# Predicted effects of nanobody replacements against a DUF7455 domain protein

The target is the DUF7455 domain-containing protein from an Actinomycetota bacterium.

Target sequence: MQEVTETEQEVTASSSQTAPLTAGDRCDSCGAQAYVRATLVFGELLFCLHHATLNKEALAANTLHWHDESDKLLAR

Starting nanobody, numbered sequentially from its first residue: QVQLQESGGGLVQAGGSLRLSCVASGRTVSDNVMVWFRQAPGKERKFVAAINRGETAYAESVKGRFTISRDNAKNTVHLQMNSLKPEDTAVYYCHSRDIYTYAMYWGKGTQVTVSS

Here is the predicted structure of the unmutated complex.
């Protein structure tokens, strides 16, 4: 049984920092759909694009990874 | 199920201090990030500070003036606000999201008014 496939591992490897955001993921500031995940050493915060922009500088020193899917909204 | 209750708000002169408390009830889970947001009149809620497992994060506008802390014995998070400014005037909300179920919890808020 071959357990390693690139497709399955990519899906299973998306546990926290790079996990896709869905309509069920809500902004910690306002409750709208989240498009950004800010990973902190102690957890994560989720933001819609607007609140991500508002809070990015405030969190910058504490953010290990900034996962931004706003291209889904802004794709040309 | 979690319920959050804020307290400690009030009216204070600029340069003064207040200490907010947020008590979590319904369970004793300490794995969640606890967050303070604030909402000024006519403005959107903005991040203020967060704490989990002894680690903290602060908005730049409050760094050095506010201190978030956790009382493990009482399932309570505190926000010590020093050197208060009129722009700190807002309703302060305690927030948590369950990392397992993703359920979101908010308190009803506590009003902080800083007069010049």
């Amino acid at each position: 049984m071959q357990e390693v496939t690139e497709t399955e591992q990519e899906v299973t490897a998306s546990s926290s920092q790079t996990a896709p955001l869905t309509a069920g993921d809500r902004c910690d500031s306002c409750g709208a759909q989240a498009y950004v995940r800010a990973t902190l050493v102690f957890g994560e915060l989720l933001f819609c694009l607007h609140h991500a922009t508002l809070n990015k500088e405030a969190l910058a020193a504490n953010t290990l990874h900034w996962h931004d899917e706003s291209d889904k909204l802004l794709a040309r | 199920q979690v319920q959050l209750q804020e307290s400690g708000g009030g009216l204070v002169q600029a340069g003064g201090s207040l200490r907010l408390s947020c008590v979590a009830s319904g369970r004793t889970v300490s794995d969640n990030v606890m967050v303070w947001f604030r909402q000024a009149p006519g403005k959107e809620r903005k991040f203020v500070a967060a704490i989990n497992r002894g680690e903290t994060a602060y908005a730049e506008s409050v760094k050095g003036r506010f201190t978030i802390s956790r009382d493990n014995a009482k399932n309570t998070v505190h926000l010590q606000m020093n050197s208060l400014k009129p722009e700190d005037t807002a309703v302060y909300y305690c927030h948590s999201r369950d990392i397992y179920t993703y359920a979101m919890y908010w308190g009803k808020g506590t009003q902080v008014t800083v007069s010049s």

Structures and binding outcomes in this document are all computed; none of them has been measured in an experiment.

## CDR1 and the tip of CDR2

Trial 1 applies V33G/E55F to the starting nanobody, which serves as the first parent. In the parent, V33 in CDR1 lies against F42 and G43 of the target, and E55 in CDR2 also rests on target F42. The pair is predicted to be deleterious, and the parent is kept. The model no longer settles on a dependable pose, so new contacts cannot be read. Glycine has no side chain with which to replace valine's hydrophobic contact, which may contribute, but the loss cannot be divided between the two replacements.

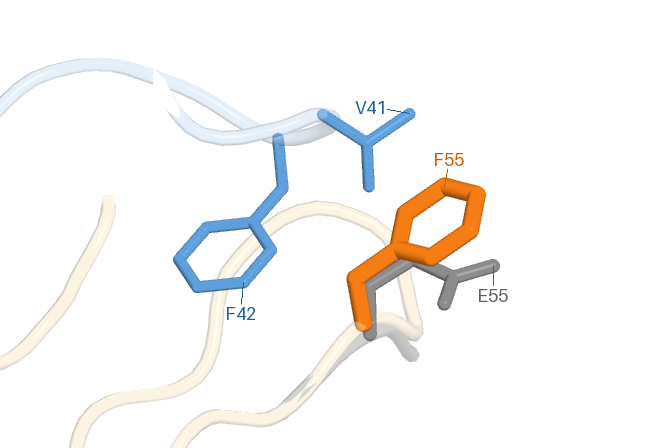
E55F beside target residues V41 and F42, with the variant laid onto the earlier design's pose; the old side chain is gray, the new one orange and the target's residues blue. These views use one predicted model apiece and draw its polar contacts as dashes; some don't hold up in repeat predictions, and the text doesn't count them.

Trial 2 applies V33I/E55G to the same parent, at the same two positions beside target F42. The outcome is neutral, and the parent stays as it is. I33 touches target F42 and L45 in place of F42 and G43, while G55 keeps only marginal contact with F42. Isoleucine is hydrophobic like valine and only slightly larger, which probably lets it fill the same role.

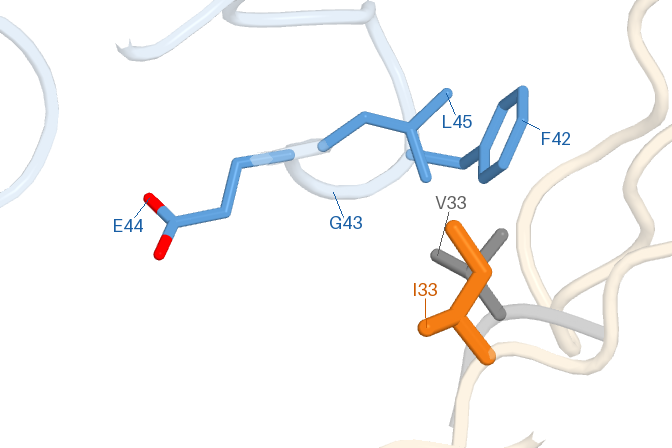
V33I with target residues F42, G43, E44 and L45.

Trial 3 applies V33T/R97G. V33 sits against target F42 and G43. R97, in CDR3, forms salt bridges with target D28 and E44, hydrogen-bonds to the backbone of E44 and touches target L46. The double variant ranks worse in the predictions, so neither replacement is carried forward. Again no reliable pose emerges. The likeliest reason is that glycine removes the positive charge facing two acidic target residues, although V33T may also contribute.

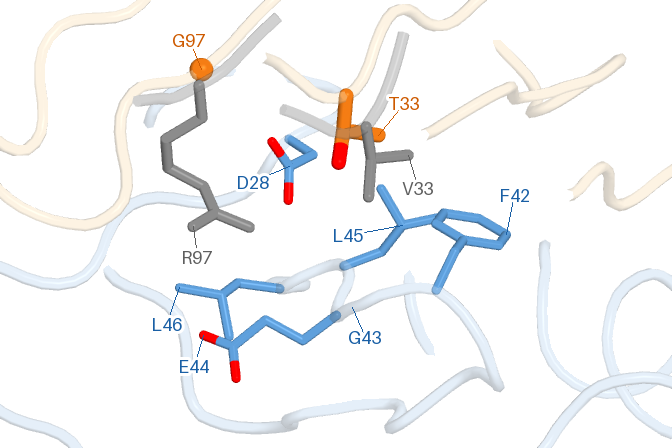
R97G and V33T with target residues D28, F42, G43, E44, L45 and L46.

Trial 4 applies V35T/E55L. V35, in CDR1, makes only slight contact with target L45, and E55 rests on target F42. The predicted change is neutral, and the parent is retained. T35 remains at the margin of L45, and L55 still lies against F42. Leucine carries no charge, so the negative charge of E55 does not appear to be essential beside this aromatic residue.

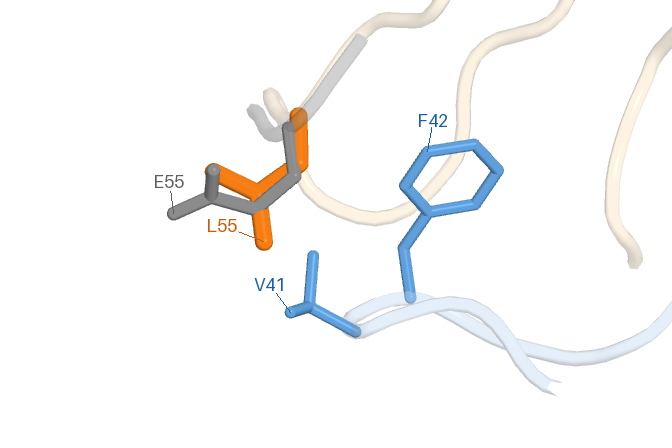
E55L with target residues V41 and F42.

## The CDR2 strand and R97 of CDR3

Trial 5 applies A57V/R97Q. A57, in CDR2, touches target F42 and N62, while R97 makes its salt bridges to target D28 and E44 along with its other contacts at E44 and L46. The model predicts a loss, and the parent is unchanged. The pose is too uncertain for the new contacts to be described. Glutamine is polar but uncharged, so it cannot form a salt bridge with either acid; that is a plausible cause, with A57V as a possible second one.

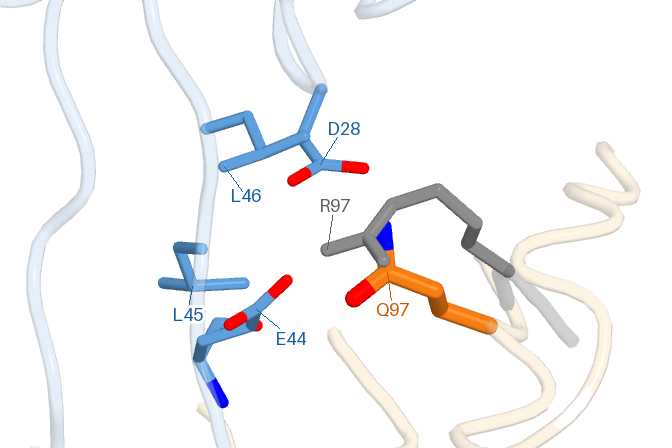
R97Q with target residues D28, E44, L45 and L46, the variant laid onto the earlier design's pose.

Trial 6 applies A50T/A59L. Both alanines belong to CDR2: A50 lies against target F42, and A59 only grazes target A58. This pair is predicted to be deleterious, and the parent remains in place. No trustworthy pose is available for the variant. Threonine is larger than alanine and adds a polar group next to the phenylalanine, which may fit poorly, but the share due to A59L is unknown.

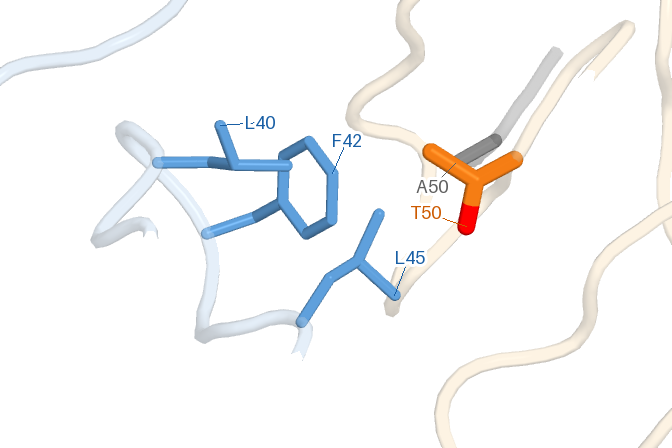
A50T with target residues L40, F42 and L45.

Trial 7 applies N52D/R97W. N52, in CDR2, touches target F42 and hydrogen-bonds to its backbone; R97 pairs with target D28 and E44 as before. The variant ranks worse by prediction and is not kept. Its binding pose is not resolved with any confidence. Both replacements make the binder less positive, and the target presents acids opposite R97, so a charge mismatch is a reasonable inference for the pair as a whole.

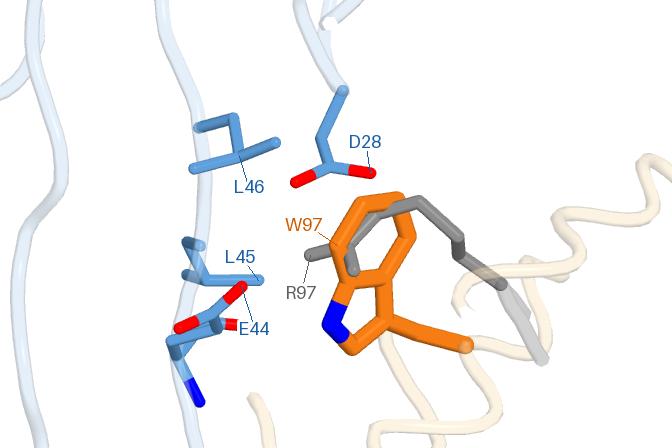
R97W with target residues D28, E44, L45 and L46, the variant laid onto the earlier design's pose.

Trial 8 applies E55D/A57Q. E55 rests on target F42, and A57 touches target F42 and N62. A predicted loss follows, and the parent carries on without either replacement. The contacts of D55 and Q57 cannot be stated, because the model gives no dependable placement. Glutamine is longer and more polar than alanine, so it may be hard to accommodate beside F42; E55D could also play a part.

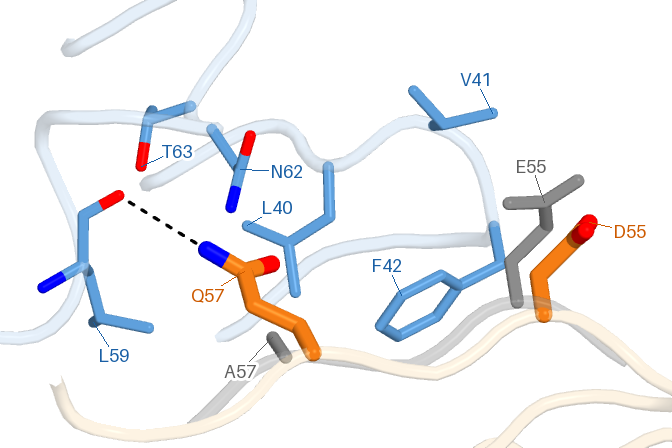
A57Q and E55D with target residues L40, V41, F42, L59, N62 and T63.

## The far edge of CDR2 and outer CDR3

Trial 9 applies A59W/Y102Q. A59 has only slight contact with target A58, and Y102, in CDR3, has no steady contact with the target. The pair is predicted to be beneficial, and both replacements enter the new parent. W59 now lies against target A58 and hydrogen-bonds to target E57. Elsewhere, binder K46 gains a salt bridge with target E57, and binder F47 comes to rest on A58. Tryptophan offers a large aromatic surface as well as hydrogen-bonding ability, which probably explains the new contacts. Q102 still makes no steady contact, so its share in the gain is unclear.

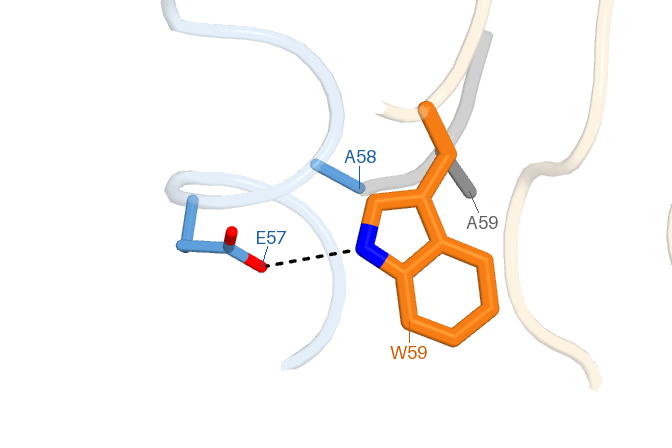
A59W with target residues E57 and A58.

Trial 10 applies R97K to the parent that now carries W59 and Q102. In this parent, R97 has a salt bridge with target D28, a hydrogen bond to the backbone of target E44 and contact with target L46. The replacement is predicted to be neutral, so arginine stays. K97 keeps the salt bridge and the backbone hydrogen bond, and touches D28 rather than L46. Nearby, W106 swaps its contact with D28 for a hydrogen bond to that residue's backbone, while V33 loses its contact with F42. Lysine preserves the positive charge, the likely reason so little changes.

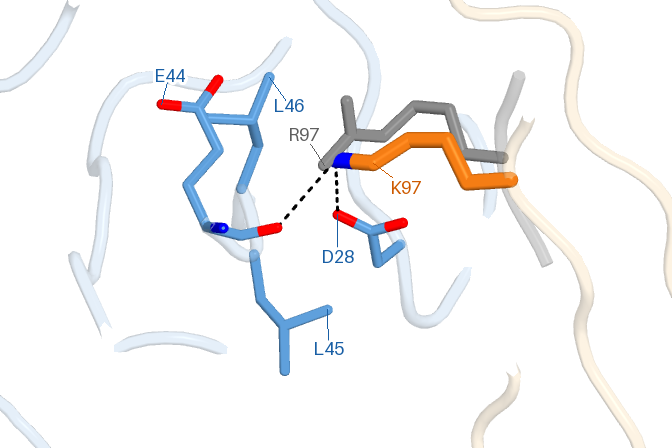
R97K with target residues D28, E44, L45 and L46.

Trial 11 applies E55G/I99L. E55 lies against target F42; I99, in CDR3, has no steady target contact. Computed ranking places the variant worse than the parent, which is kept. G55 retains only a trace of contact with F42, and L99 touches nothing steadily. Losing the side chain at position 55 could matter, yet the same E55G replacement is tolerated alongside V33I in trial 2. The contacts do not settle which replacement is responsible.

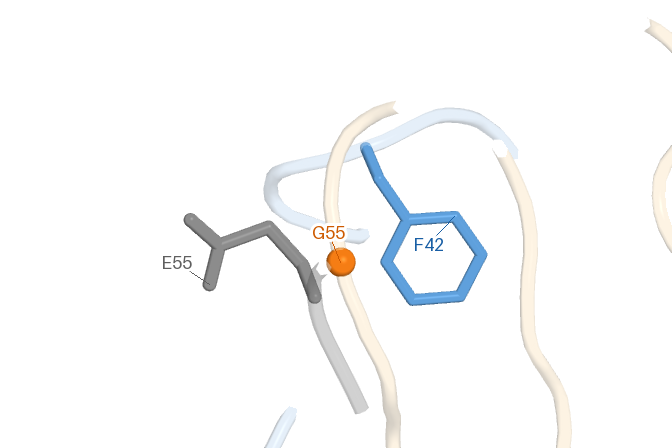
E55G with target residue F42.

Trial 12 applies Y58V. Y58, in CDR2, uses its backbone to hydrogen-bond with target N62. This single replacement brings a predicted gain, and V58 joins W59 and Q102 in the new parent. The backbone hydrogen bond to N62 is still present, as expected for an interaction that does not depend on the side chain. The listed contacts are therefore the same before and after, and they do not explain the improvement.

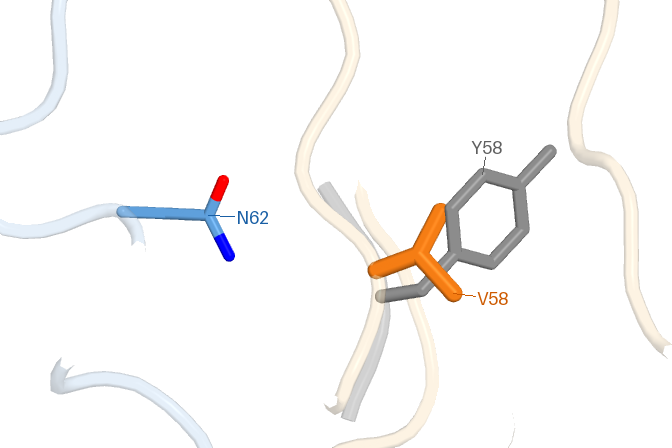
Y58V with target residue N62.

Trial 13 applies I99R to this updated parent. I99 has no steady contact with the target. The predicted effect is neutral, and isoleucine remains. R99 makes no steady contact either, so the added positive charge has no apparent partner on the target. That is consistent with the absence of a change.

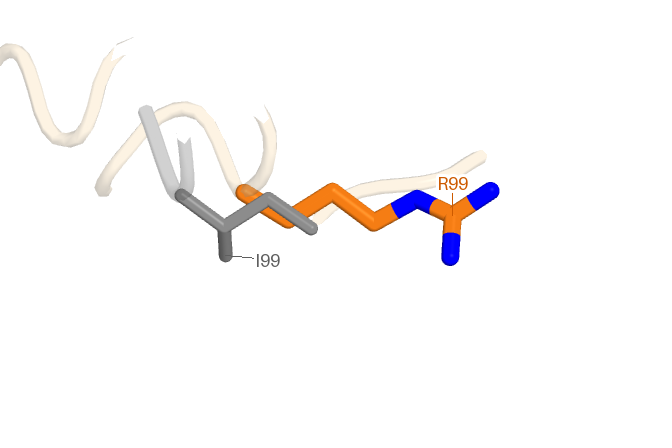
I99R, with no target residue close enough to be drawn.

## CDR2 and the CDR3 contacts around D28

Trial 14 applies A57Q/Q102H. A57 touches target F42 and N62, and Q102 has slight contact with target G24. The double variant is predicted to be strongly deleterious, and the parent is retained. Q57 actually reaches further than alanine does: it touches F42, L59 and N62 and hydrogen-bonds to the backbone of L59. H102 grazes G24 and D25, and F37 gains contact with target S29. These added contacts do not explain the large loss, nor do they show which replacement causes it.

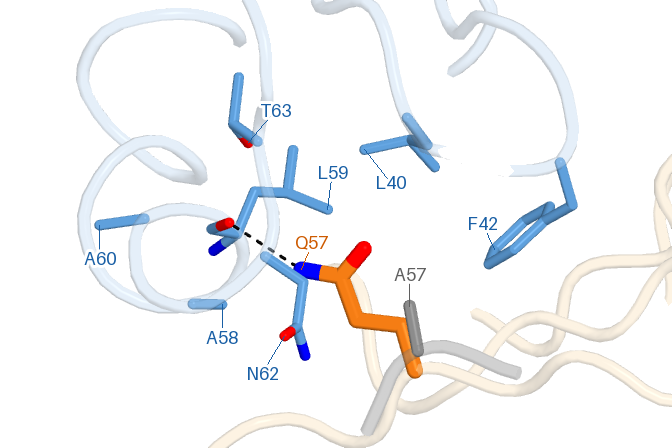
A57Q with target residues L40, F42, A58, L59, A60, N62 and T63.

Trial 15 applies R97K/M104L. R97 has a salt bridge with target D28, a hydrogen bond to the backbone of target E44 and contact with D28 and L46. M104, also in CDR3, lies against target R26 and D28. Together the replacements are predicted to be beneficial, and both are carried forward. K97 keeps its salt bridge and contact with D28 but now hydrogen-bonds to the backbone of R26 instead of E44. L104 touches D28 alone, and binder R45 gains a hydrogen bond to the backbone of S29. Lysine again preserves the charge. Since R97K is neutral by itself in trial 10, on a slightly different parent, M104L or the combination may matter more, but M104L is not tested alone.

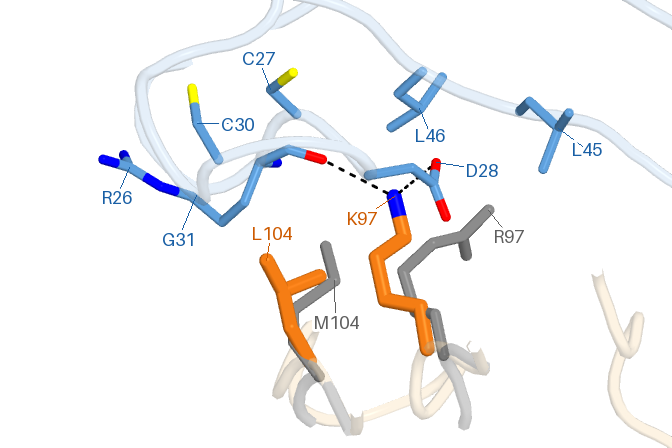
R97K and M104L with target residues R26, C27, D28, C30, G31, L45 and L46.

Trial 16 applies G54T to the parent that now includes K97 and L104. G54, in CDR2, has no steady contact with the target. The outcome is a large predicted loss, and glycine stays. T54 makes no steady contact either, and the only listed difference is that neighboring E55 gains contact with target V41. Nothing in these contacts accounts for so large an effect.

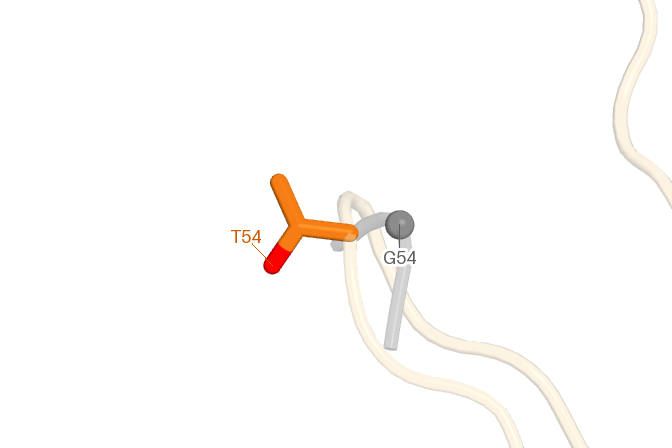
G54T, with no target residue close enough to be drawn.

Trial 17 applies A50F/V58I. A50 lies against target F42, while V58 holds its backbone hydrogen bond to target N62. The pair ranks far worse in the predictions, and neither replacement is kept. I58 retains the backbone hydrogen bond. F50 leaves F42 and instead touches L40, G43 and L45. Around it, V33 and A57 lose contact with F42, and R45 loses its hydrogen bond to the backbone of S29. Phenylalanine's bulk probably disturbs this closely fitted region, though V58I may add to the loss.

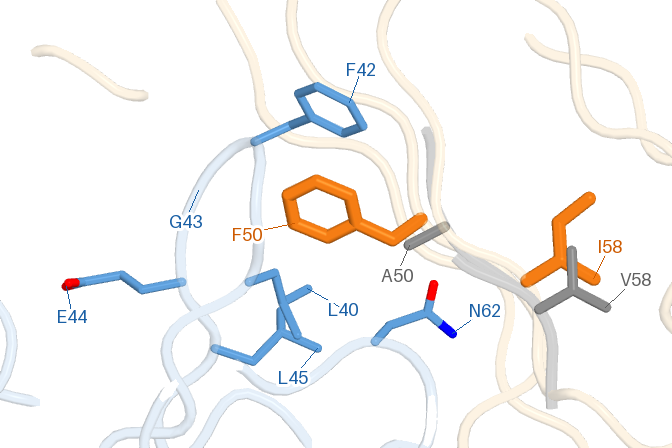
A50F and V58I with target residues L40, F42, G43, E44, L45 and N62.

Trial 18 applies V33E. V33 rests on target F42 in the current parent. The replacement is predicted to be neutral, so valine remains. E33 keeps contact with F42 and adds a hydrogen bond to the backbone of target E44, while binder K46 also comes to touch target A58. The extra hydrogen bond may be offset by the cost of taking a charged side chain out of water.

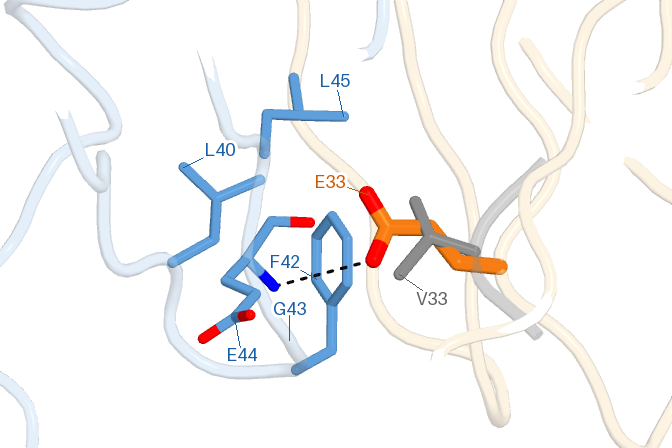
V33E with target residues L40, F42, G43, E44 and L45.

Trial 19 applies N52K/G54T. N52 touches target F42 and hydrogen-bonds to its backbone; G54 has no steady target contact. The model expects no meaningful change, and the parent is kept. K52 still lies against F42 but loses the hydrogen bond, T54 remains without steady contact, and K46 gains contact with target A58. G54T alone is strongly deleterious in trial 16, so N52K appears to offset it here, but the contacts do not show how.

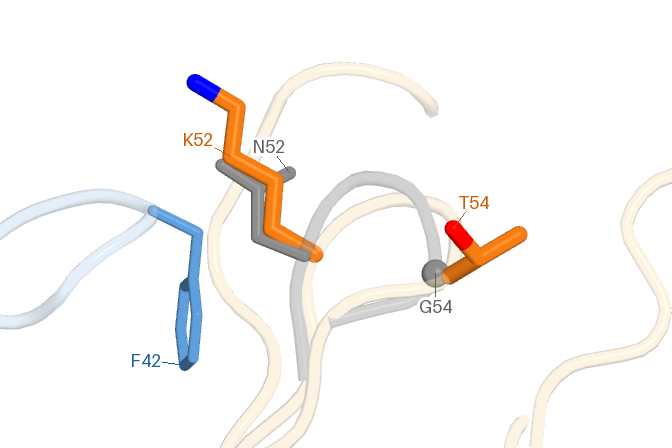
N52K and G54T with target residue F42.

## The resulting design

The best design is the parent left after trial 19, carrying Y58V, A59W, R97K, Y102Q and M104L. It ranks far better than the starting nanobody, a large predicted gain, and the model is confident in its computed interface.

Final nanobody: QVQLQESGGGLVQAGGSLRLSCVASGRTVSDNVMVWFRQAPGKERKFVAAINRGETAVWESVKGRFTISRDNAKNTVHLQMNSLKPEDTAVYYCHSKDIYTQALYWGKGTQVTVSS

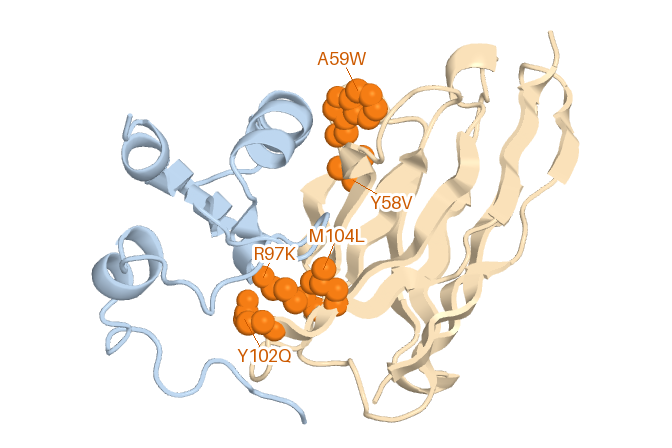
The whole final complex, with the target in pale blue, the binder in pale orange and the side chains that differ from the start shown as orange spheres.

## What this target wants from a binder

The predictions favor a binder that meets three areas of the target: the exposed F42, the acidic D28 and the stretch around E57 and A58.

At F42, the binder's V33, A50, N52, E55 and A57 share the work. Position 33 accepts valine, isoleucine or glutamate, whereas glycine and threonine appear only in losing pairs. Small alanines are the safer choice at 50 and 57, since every larger replacement tried there belongs to a losing combination. Position 55 tolerates leucine in one pair, and its results with glycine are mixed. At position 52, the hydrogen bond to the F42 backbone is useful but apparently not indispensable. Glycine is the prudent choice at 54, where threonine is harmful alone but tolerated beside N52K.

At D28, position 97 calls for a positive charge. Lysine and arginine both supply it, while glycine, glutamine and tryptophan occur only in losing pairs. Leucine at 104 is favored together with K97, though its separate effect is unknown. H95 also contacts D28 and hydrogen-bonds to it, but no replacement is tested there.

Near E57 and A58, tryptophan at 59 suits the surface, offering aromatic contact and a hydrogen bond to E57, while K46 adds a salt bridge to the same acid. The gain arrives together with Y102Q, so full credit cannot go to W59. Valine at 58 is favored on its own evidence, even though the contacts do not reveal why.

The main things to avoid are losing the positive charge opposite D28 and adding bulk at positions 50 and 57. More contacts do not guarantee a better prediction: the A57Q/Q102H pair gains several and still ranks far worse.